Biochemist: The site on this PEP-CTERM protein-sorting domain-containing protein from Sphaerotilaceae mixes tryptophans, methionines and valines with exposed backbone. How does a helical minibinder cover the greasy side chains while satisfying the polar groups between them?

The target is: MSSPRLFAFATLISLAATFVEPAQAQSYSFNQTGYADGATLSGHFAGSDLDGNGWLYAYELTEFELNWSGNRAVQAFNLGFSERAGLEFELSSGTLSHMAAFSQNEEGVRFFSFDSKGWPSYMIPGVVADERLGLVSMSWEPLQVTAAVPEPQSLALLMAGMGFIGLWSQRRRAH

The starting binder is: DSAERKEKLLVNFYKAFFKLFKKNPGKMKEKAKKVKEQMLKDAESYKGSNPEVYKELMKLYDEVMAAL

Modelled complex:
């Protein structure tokens, strides 16, 4: 009939749903053009303003992905959540002040990087590099950030989880 | 070597900046003035330790000055 494993699973889903409850998580996508050969820098991030100061920083993120399409100057690469290095995003205005990400080896030598305040001037809107090979591509175009519509899949997963818990509880009683 | 990678990256950052500047010289004129000051400082720091980096940075510096 029912088993302790199924009951414990329903309990864990309920606890997970409680922890997911209204995190004011905001999702954004970004895109940047103006690189040579028609290359683009794109991706998404999501997070919650944990200290309530109206800004979203890298440590407040729950999702981050950055994709460099590649061009003749710098080969294609992707950077994930562990490669996020900096974010300064003002929630009320939707203004990005800074984004930075890089990969590195165990010795701390950087491989691939992106910086929206790229050196040397600290005002280059896009600098993409393979730092190990010393390859660089730059864009003067601003990085465009757009808010994402809340994902119906997140709500659907919550509703599916609640439905599964209900079916599981109902199945236990019926047998 | 770590120092050699940083030197190469520095030179290539200035090369990429100059390419971007040449495409938009009027728009980037004020930024180029700030960058040229930093280029000179970086070049002078290599004059004794890496003359080839010094020469390459000074070539780029002179090209920026000529385009201003």
């Amino acid at each position: 009939m029912s088993s302790p494993r199924l009951f414990a699973f329903a309990t864990l889903i309920s606890l997970a749903a409680t922890f997911v409850e209204p995190a004011q998580a905001q999702s954004y996508s970004f895109n940047q053009t103006g690189y040579a050969d028609g290359a683009t820098l794109s991706g998404h991030f999501a997070g919650s303003d944990l200290d309530g100061n109206g800004w979203l920083y890298a440590y407040e993120l729950t999702e981050f992905e950055l994709n460099w399409s590649g061009n003749r100057a710098v080969q294609a690469f992707n950077l994930g959540f562990s490669e996020r290095a900096g974010l300064e995003f003002e929630l009320s205005s939707g203004t990005l002040s800074h984004m930075a990400a890089f990969s590195q080896n165990e010795e701390g030598v950087r491989f691939f990087s992106f910086d929206s305040k790229g050196w040397p001037s600290y005002m280059i809107p896009g600098v993409v590099a393979d730092e190990r090979l010393g390859l660089v591509s730059m864009s003067w175009e601003p990085l465009q950030v757009t808010a994402a519509v809340p994902e119906p899949q997140s709500l659907a997963l919550l509703m599916a989880g609640m439905g599964f818990i209900g079916l599981w509880s109902q199945r236990r009683r019926a047998h | 070597d770590s120092a050699e990678r940083k030197e190469k990256l520095l030179v290539n950052f200035y090369k990429a900046f100059f390419k971007l500047f040449k495409k938009n010289p009027g728009k980037m004129k004020e930024k180029a003035k700030k960058v040229k000051e930093q280029m000179l400082k970086d070049a002078e720091s290599y004059k004794g330790s890496n003359p080839e980096v010094y020469k390459e940075l000074m070539k780029l510096y002179d090209e920026v000055m000529a385009a201003l």

Structural biologist: The first of the binder's three helices lies across target strands and loops, from Arg132 to Trp140. The binder has 68 residues, and every residue numbered above 100 is the target's. All structures and outcomes here come from computation, not experiment. Each variant is built on the baseline, the best design so far, and compared with it.

Biochemist: Does changing leucine 9 to asparagine and aspartate 42 to glutamate enhance binding?

Structural biologist: No, it is predicted to reduce binding. Leu9 rests against Glu131 and Gly134, while Asp42 only grazes Trp119. The variant cannot be placed reliably on the target. Losing a nonpolar contact could be responsible, but the two changes are not separated.

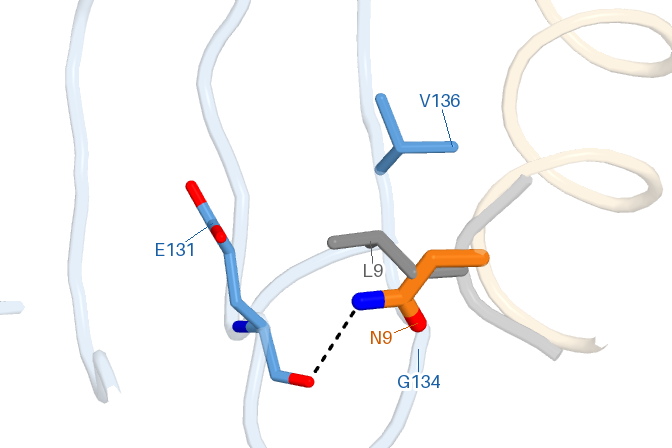
Leucine 9 to asparagine near Glu131, Gly134 and Val136, with the old side chain gray, the new one orange and target residues blue. Throughout, dashed lines are the polar contacts of just the one model drawn; the text goes by what most predictions agree on, which may be fewer bonds.

Biochemist: Is lysine 8 to leucine an improvement or a regression?

Structural biologist: A predicted regression. Lys8 lies against Leu133 and hydrogen-bonds to its backbone. A leucine side chain cannot donate that bond, which may be the cost, although the variant's position is too uncertain to tell.

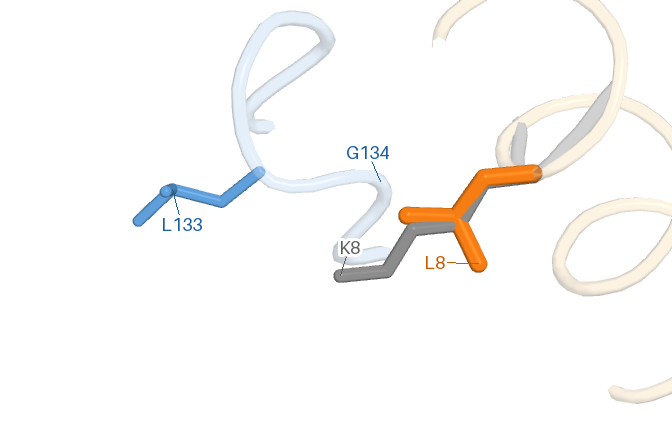
Lysine 8 to leucine near Leu133 and Gly134, overlaid on the baseline's pose.

Biochemist: What is expected from asparagine 12 to tryptophan with tyrosine 14 to isoleucine?

Structural biologist: Likely impaired binding. Asn12 hydrogen-bonds to the Gly134 backbone, and Tyr14 touches Pro120. Again no dependable arrangement emerges. A bulky indole may not fit where a small amide does, but losing the ring at 14 could also matter.

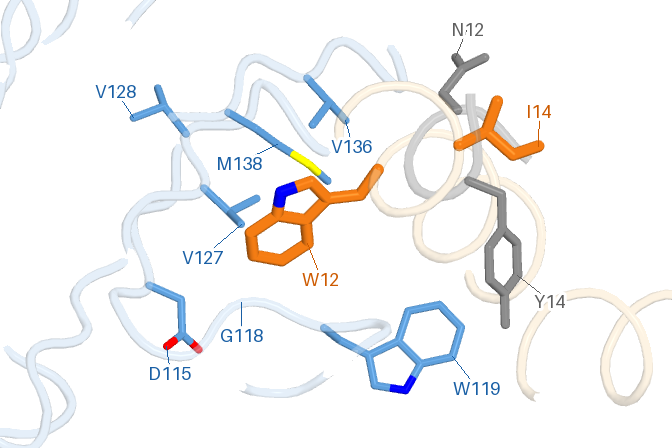
Asparagine 12 to tryptophan and tyrosine 14 to isoleucine, overlaid on the baseline's pose near Trp119, Val127 and Val136.

Biochemist: Is phenylalanine 13 to tyrosine with phenylalanine 17 to leucine a gain or a loss?

Structural biologist: A large predicted gain, making this the baseline. Tyr13 keeps the ring's contacts with Trp119 and Val127, adds Val136 and Met138, and hydrogen-bonds to the Trp119 backbone. Leu17 keeps Met138 and also reaches Ile124. Trp140 trades Met28 and Lys31 for Phe21 and a hydrogen bond with the Leu20 backbone, while Val35 meets Met123. The new hydroxyl and smaller neighbor may seat the helix better, though neither change can be credited alone.

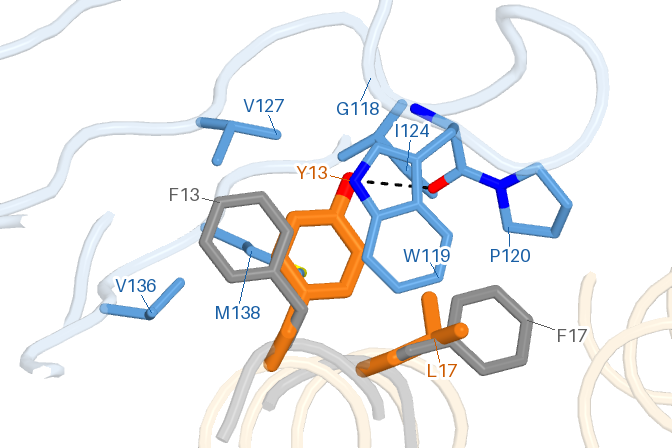
Phenylalanine 13 to tyrosine and phenylalanine 17 to leucine among Trp119, Ile124, Val127, Val136 and Met138.

Biochemist: Does lysine 8 to serine with tyrosine 13 to valine strengthen binding?

Structural biologist: No, predicted binding falls sharply. Ser8 loses the bond to Leu133 and makes no lasting contact. Val13 still touches Trp119, Val136 and Met138, but gives up Val127 and the bond to Trp119. Both replacements seem too short to reach the target's backbone.

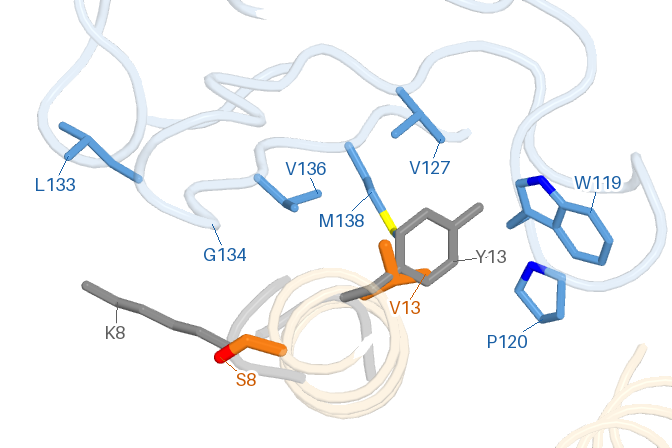
Lysine 8 to serine and tyrosine 13 to valine near Trp119, Val127, Leu133 and Val136.

Biochemist: Is leucine 9 to isoleucine a step forward or back?

Structural biologist: A step back, as modelled. Ile9 keeps Glu131 but loses Gly134. The two side chains are isomers, so shape is the likely issue: branching closer to the helix may stop isoleucine from lying against the glycine.

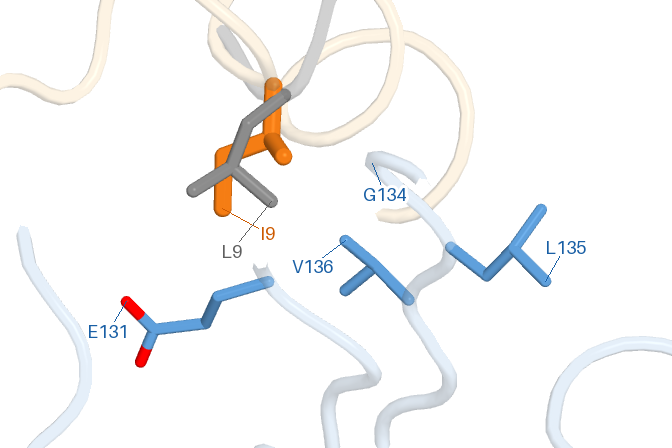
Leucine 9 to isoleucine beside Glu131, Gly134 and Val136.

Biochemist: Give me the expected outcome of phenylalanine 21 to methionine.

Structural biologist: Likely improved binding, and Met21 joins the baseline. Phe21 sits against Trp140, whereas Met21 only brushes it, and Lys34 picks up Ser121. A flexible chain may be easier to accommodate here, but the contacts do not really explain the gain.

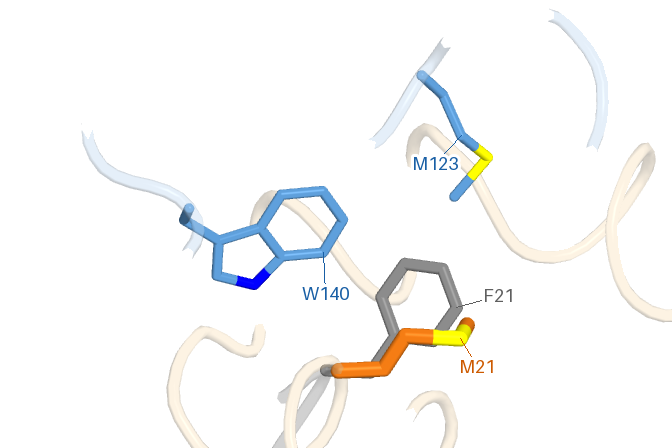
Phenylalanine 21 to methionine near Met123 and Trp140.

Biochemist: Does arginine 5 to histidine with lysine 27 to leucine count as a gain or a loss?

Structural biologist: A heavy predicted loss. His5 keeps the contact with Arg132 and adds a hydrogen bond to its backbone, and Leu27 touches Trp140 as Lys27 does. Elsewhere, though, the Leu20 bond to Trp140 disappears, Tyr13 leaves Ile124, and Val35 leaves Met123. The new bond apparently cannot offset that wider loosening.

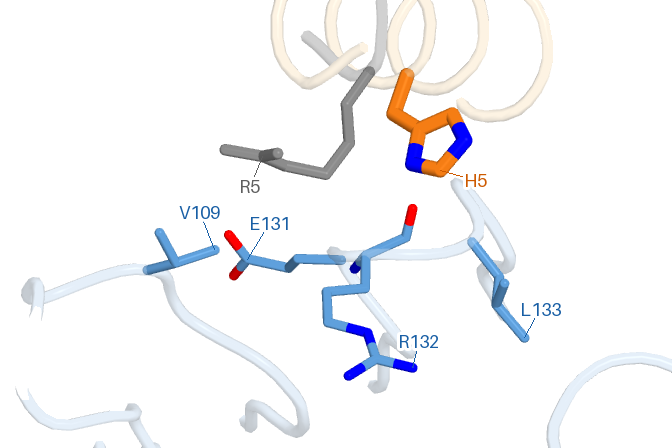
Arginine 5 to histidine near Val109, Glu131, Arg132 and Leu133.

Biochemist: Does leucine 9 to tyrosine enhance binding?

Structural biologist: No, the prediction is weaker binding. Tyr9 keeps Glu131 and Gly134 and adds Ala129 and Val136. However, Lys8 loses its bond to Leu133, Tyr13 loses Val136, and Lys34 loses Ser121. The larger ring seems to make its contacts at its neighbors' expense.

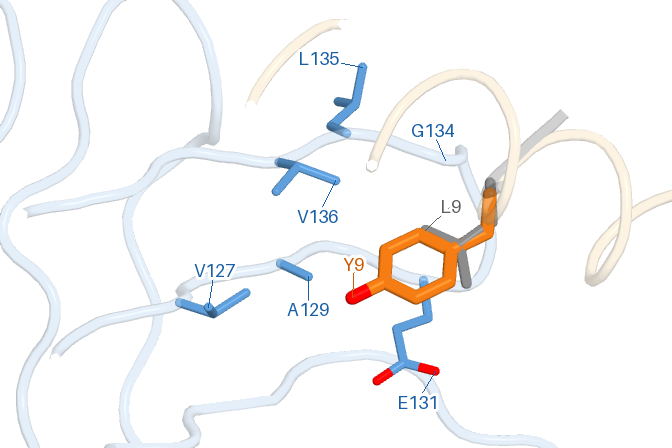
Leucine 9 to tyrosine among Ala129, Glu131, Gly134 and Val136.

Biochemist: Is tyrosine 13 to lysine with lysine 27 to glutamate an improvement or a regression?

Structural biologist: A severe regression in predicted binding. Lys13 still meets Trp119, Val136 and Met138, but loses Ile124, Val127 and the backbone bond. Glu27 stays against Trp140. A charged chain probably suits this nonpolar patch poorly, and like valine it lacks the ring and hydroxyl. The charge reversal at 27 may contribute too.

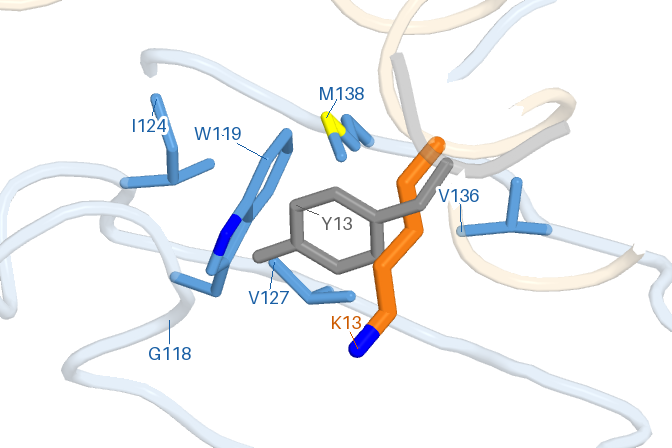
Tyrosine 13 to lysine among Trp119, Ile124, Val127, Val136 and Met138.

Biochemist: What is the forecast for leucine 20 to valine?

Structural biologist: Binding is likely much impaired. Val20 keeps Met138, Trp140 and the hydrogen bond made through its own backbone, but no longer reaches Ser139. Tyr13 also slips off Ile124. This single change suggests that leucine's extra reach matters, although valine's poorer fit in helices could add to the cost.

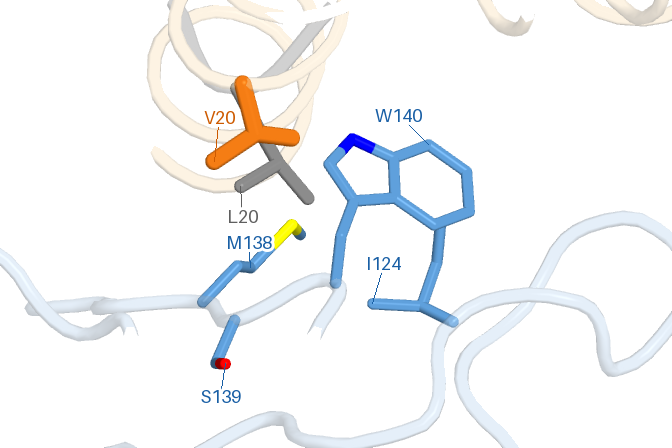
Leucine 20 to valine beside Met138, Ser139 and Trp140.

Biochemist: Is asparagine 24 to isoleucine a gain or a loss?

Structural biologist: Seemingly a loss, by prediction. Both side chains only skim Trp140 from the loop after the first helix. Contacts shuffle elsewhere: Leu20 gains Ile124 as Tyr13 loses it, and Lys27 leaves Trp140. Asparagine adopts turn shapes more readily than isoleucine, so the loop may be disturbed.

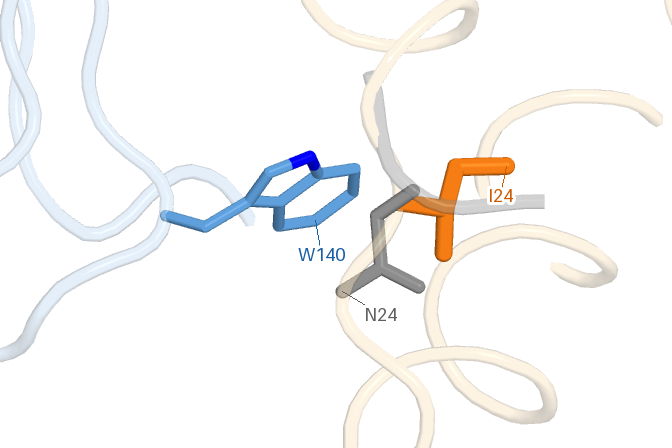
Asparagine 24 to isoleucine near Trp140.

Biochemist: Does glycine 26 to alanine with glutamine 38 to phenylalanine enhance binding?

Structural biologist: Yes, it is predicted to, and both changes enter the baseline. Phe38 meets Pro120, as Gln38 does, and aromatic faces generally sit well on proline rings. Residue 26 makes no lasting target contact either way, but alanine may steady the second helix. Met21 also settles against Trp140, while Lys34 leaves Ser121. Either change, or both, could be responsible.

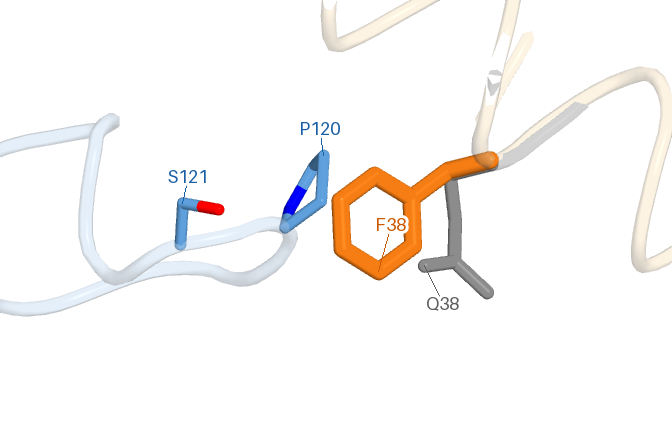
Glutamine 38 to phenylalanine beside Pro120 and Ser121.

Biochemist: Is alanine 16 to threonine with valine 64 to isoleucine better or worse?

Structural biologist: Worse, in the prediction. Thr16 keeps Val136 and Met138 and adds Ser137, while residue 64 stays away from the target. Tyr14 swaps its packing against Trp119 for a hydrogen bond, and Met21 loses Trp140. A branched, polar side chain may crowd the helix here, though the change at 64 could act through the fold.

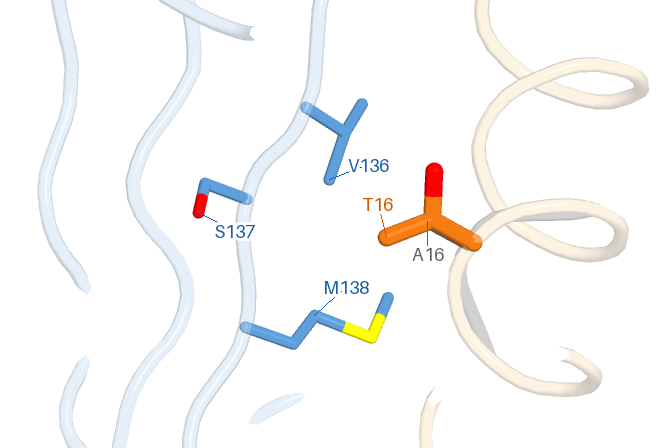
Alanine 16 to threonine against Val136, Ser137 and Met138.

Biochemist: What is expected from methionine 28 to leucine with methionine 65 to valine?

Structural biologist: Likely comparable binding, so the baseline stands. Neither position holds a steady contact with the target before or after, which may be why these nonpolar swaps are tolerated.

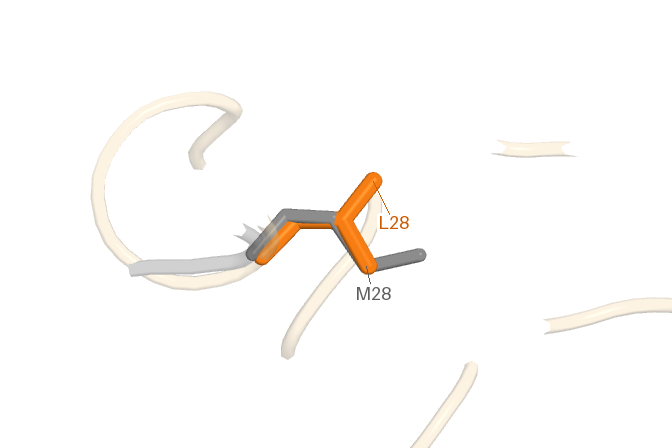
Methionine 28 to leucine, with no target residue close enough to be drawn.

Biochemist: Which design is best overall?

Structural biologist: The one carrying Tyr13, Leu17, Met21, Ala26 and Phe38. It is predicted to bind far better than the start, with a confidently modelled interface.

Its sequence is: DSAERKEKLLVNYYKALFKLMKKNPAKMKEKAKKVKEFMLKDAESYKGSNPEVYKELMKLYDEVMAAL

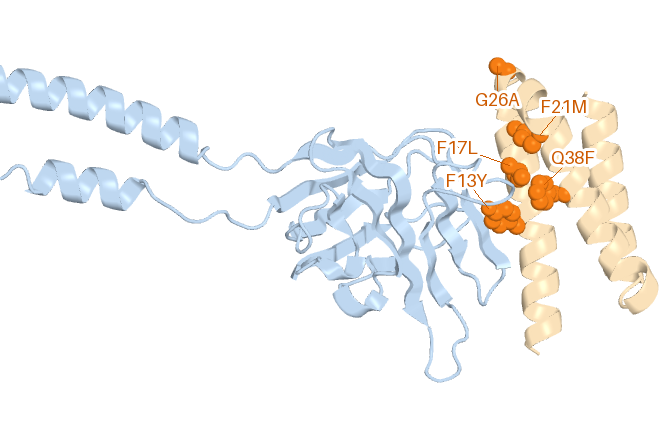
The final complex, with the target pale blue, the binder pale orange and side chains that differ from the start as orange spheres.

Biochemist: So what does this target want from a binder?

Structural biologist: The predictions favor a first helix that covers the nonpolar patch while hydrogen-bonding to exposed backbone. Tyr13 does both, its ring among Ile124, Val127, Val136 and Met138 and its hydroxyl at Trp119. Around it, they favor a small Ala16 and leucines at 9, 17 and 20. Lys8 and Asn12 supply polar groups for the backbone of Leu133 and Gly134. Toward the edges, flexible Met21 suits Trp140 and aromatic Phe38 suits Pro120, with helix-friendly Ala26 away from the target.

They disfavor shortening 20, replacing leucine at 9 with isoleucine or a bulky ring, and putting leucine at 8 or isoleucine at 24. With less certainty, since those changes come in pairs, they also argue against a small or charged residue at 13, added bulk at 12 or 16, and replacing Lys27. An extra contact is a poor bargain when it comes with the loss of those already holding the helix in place.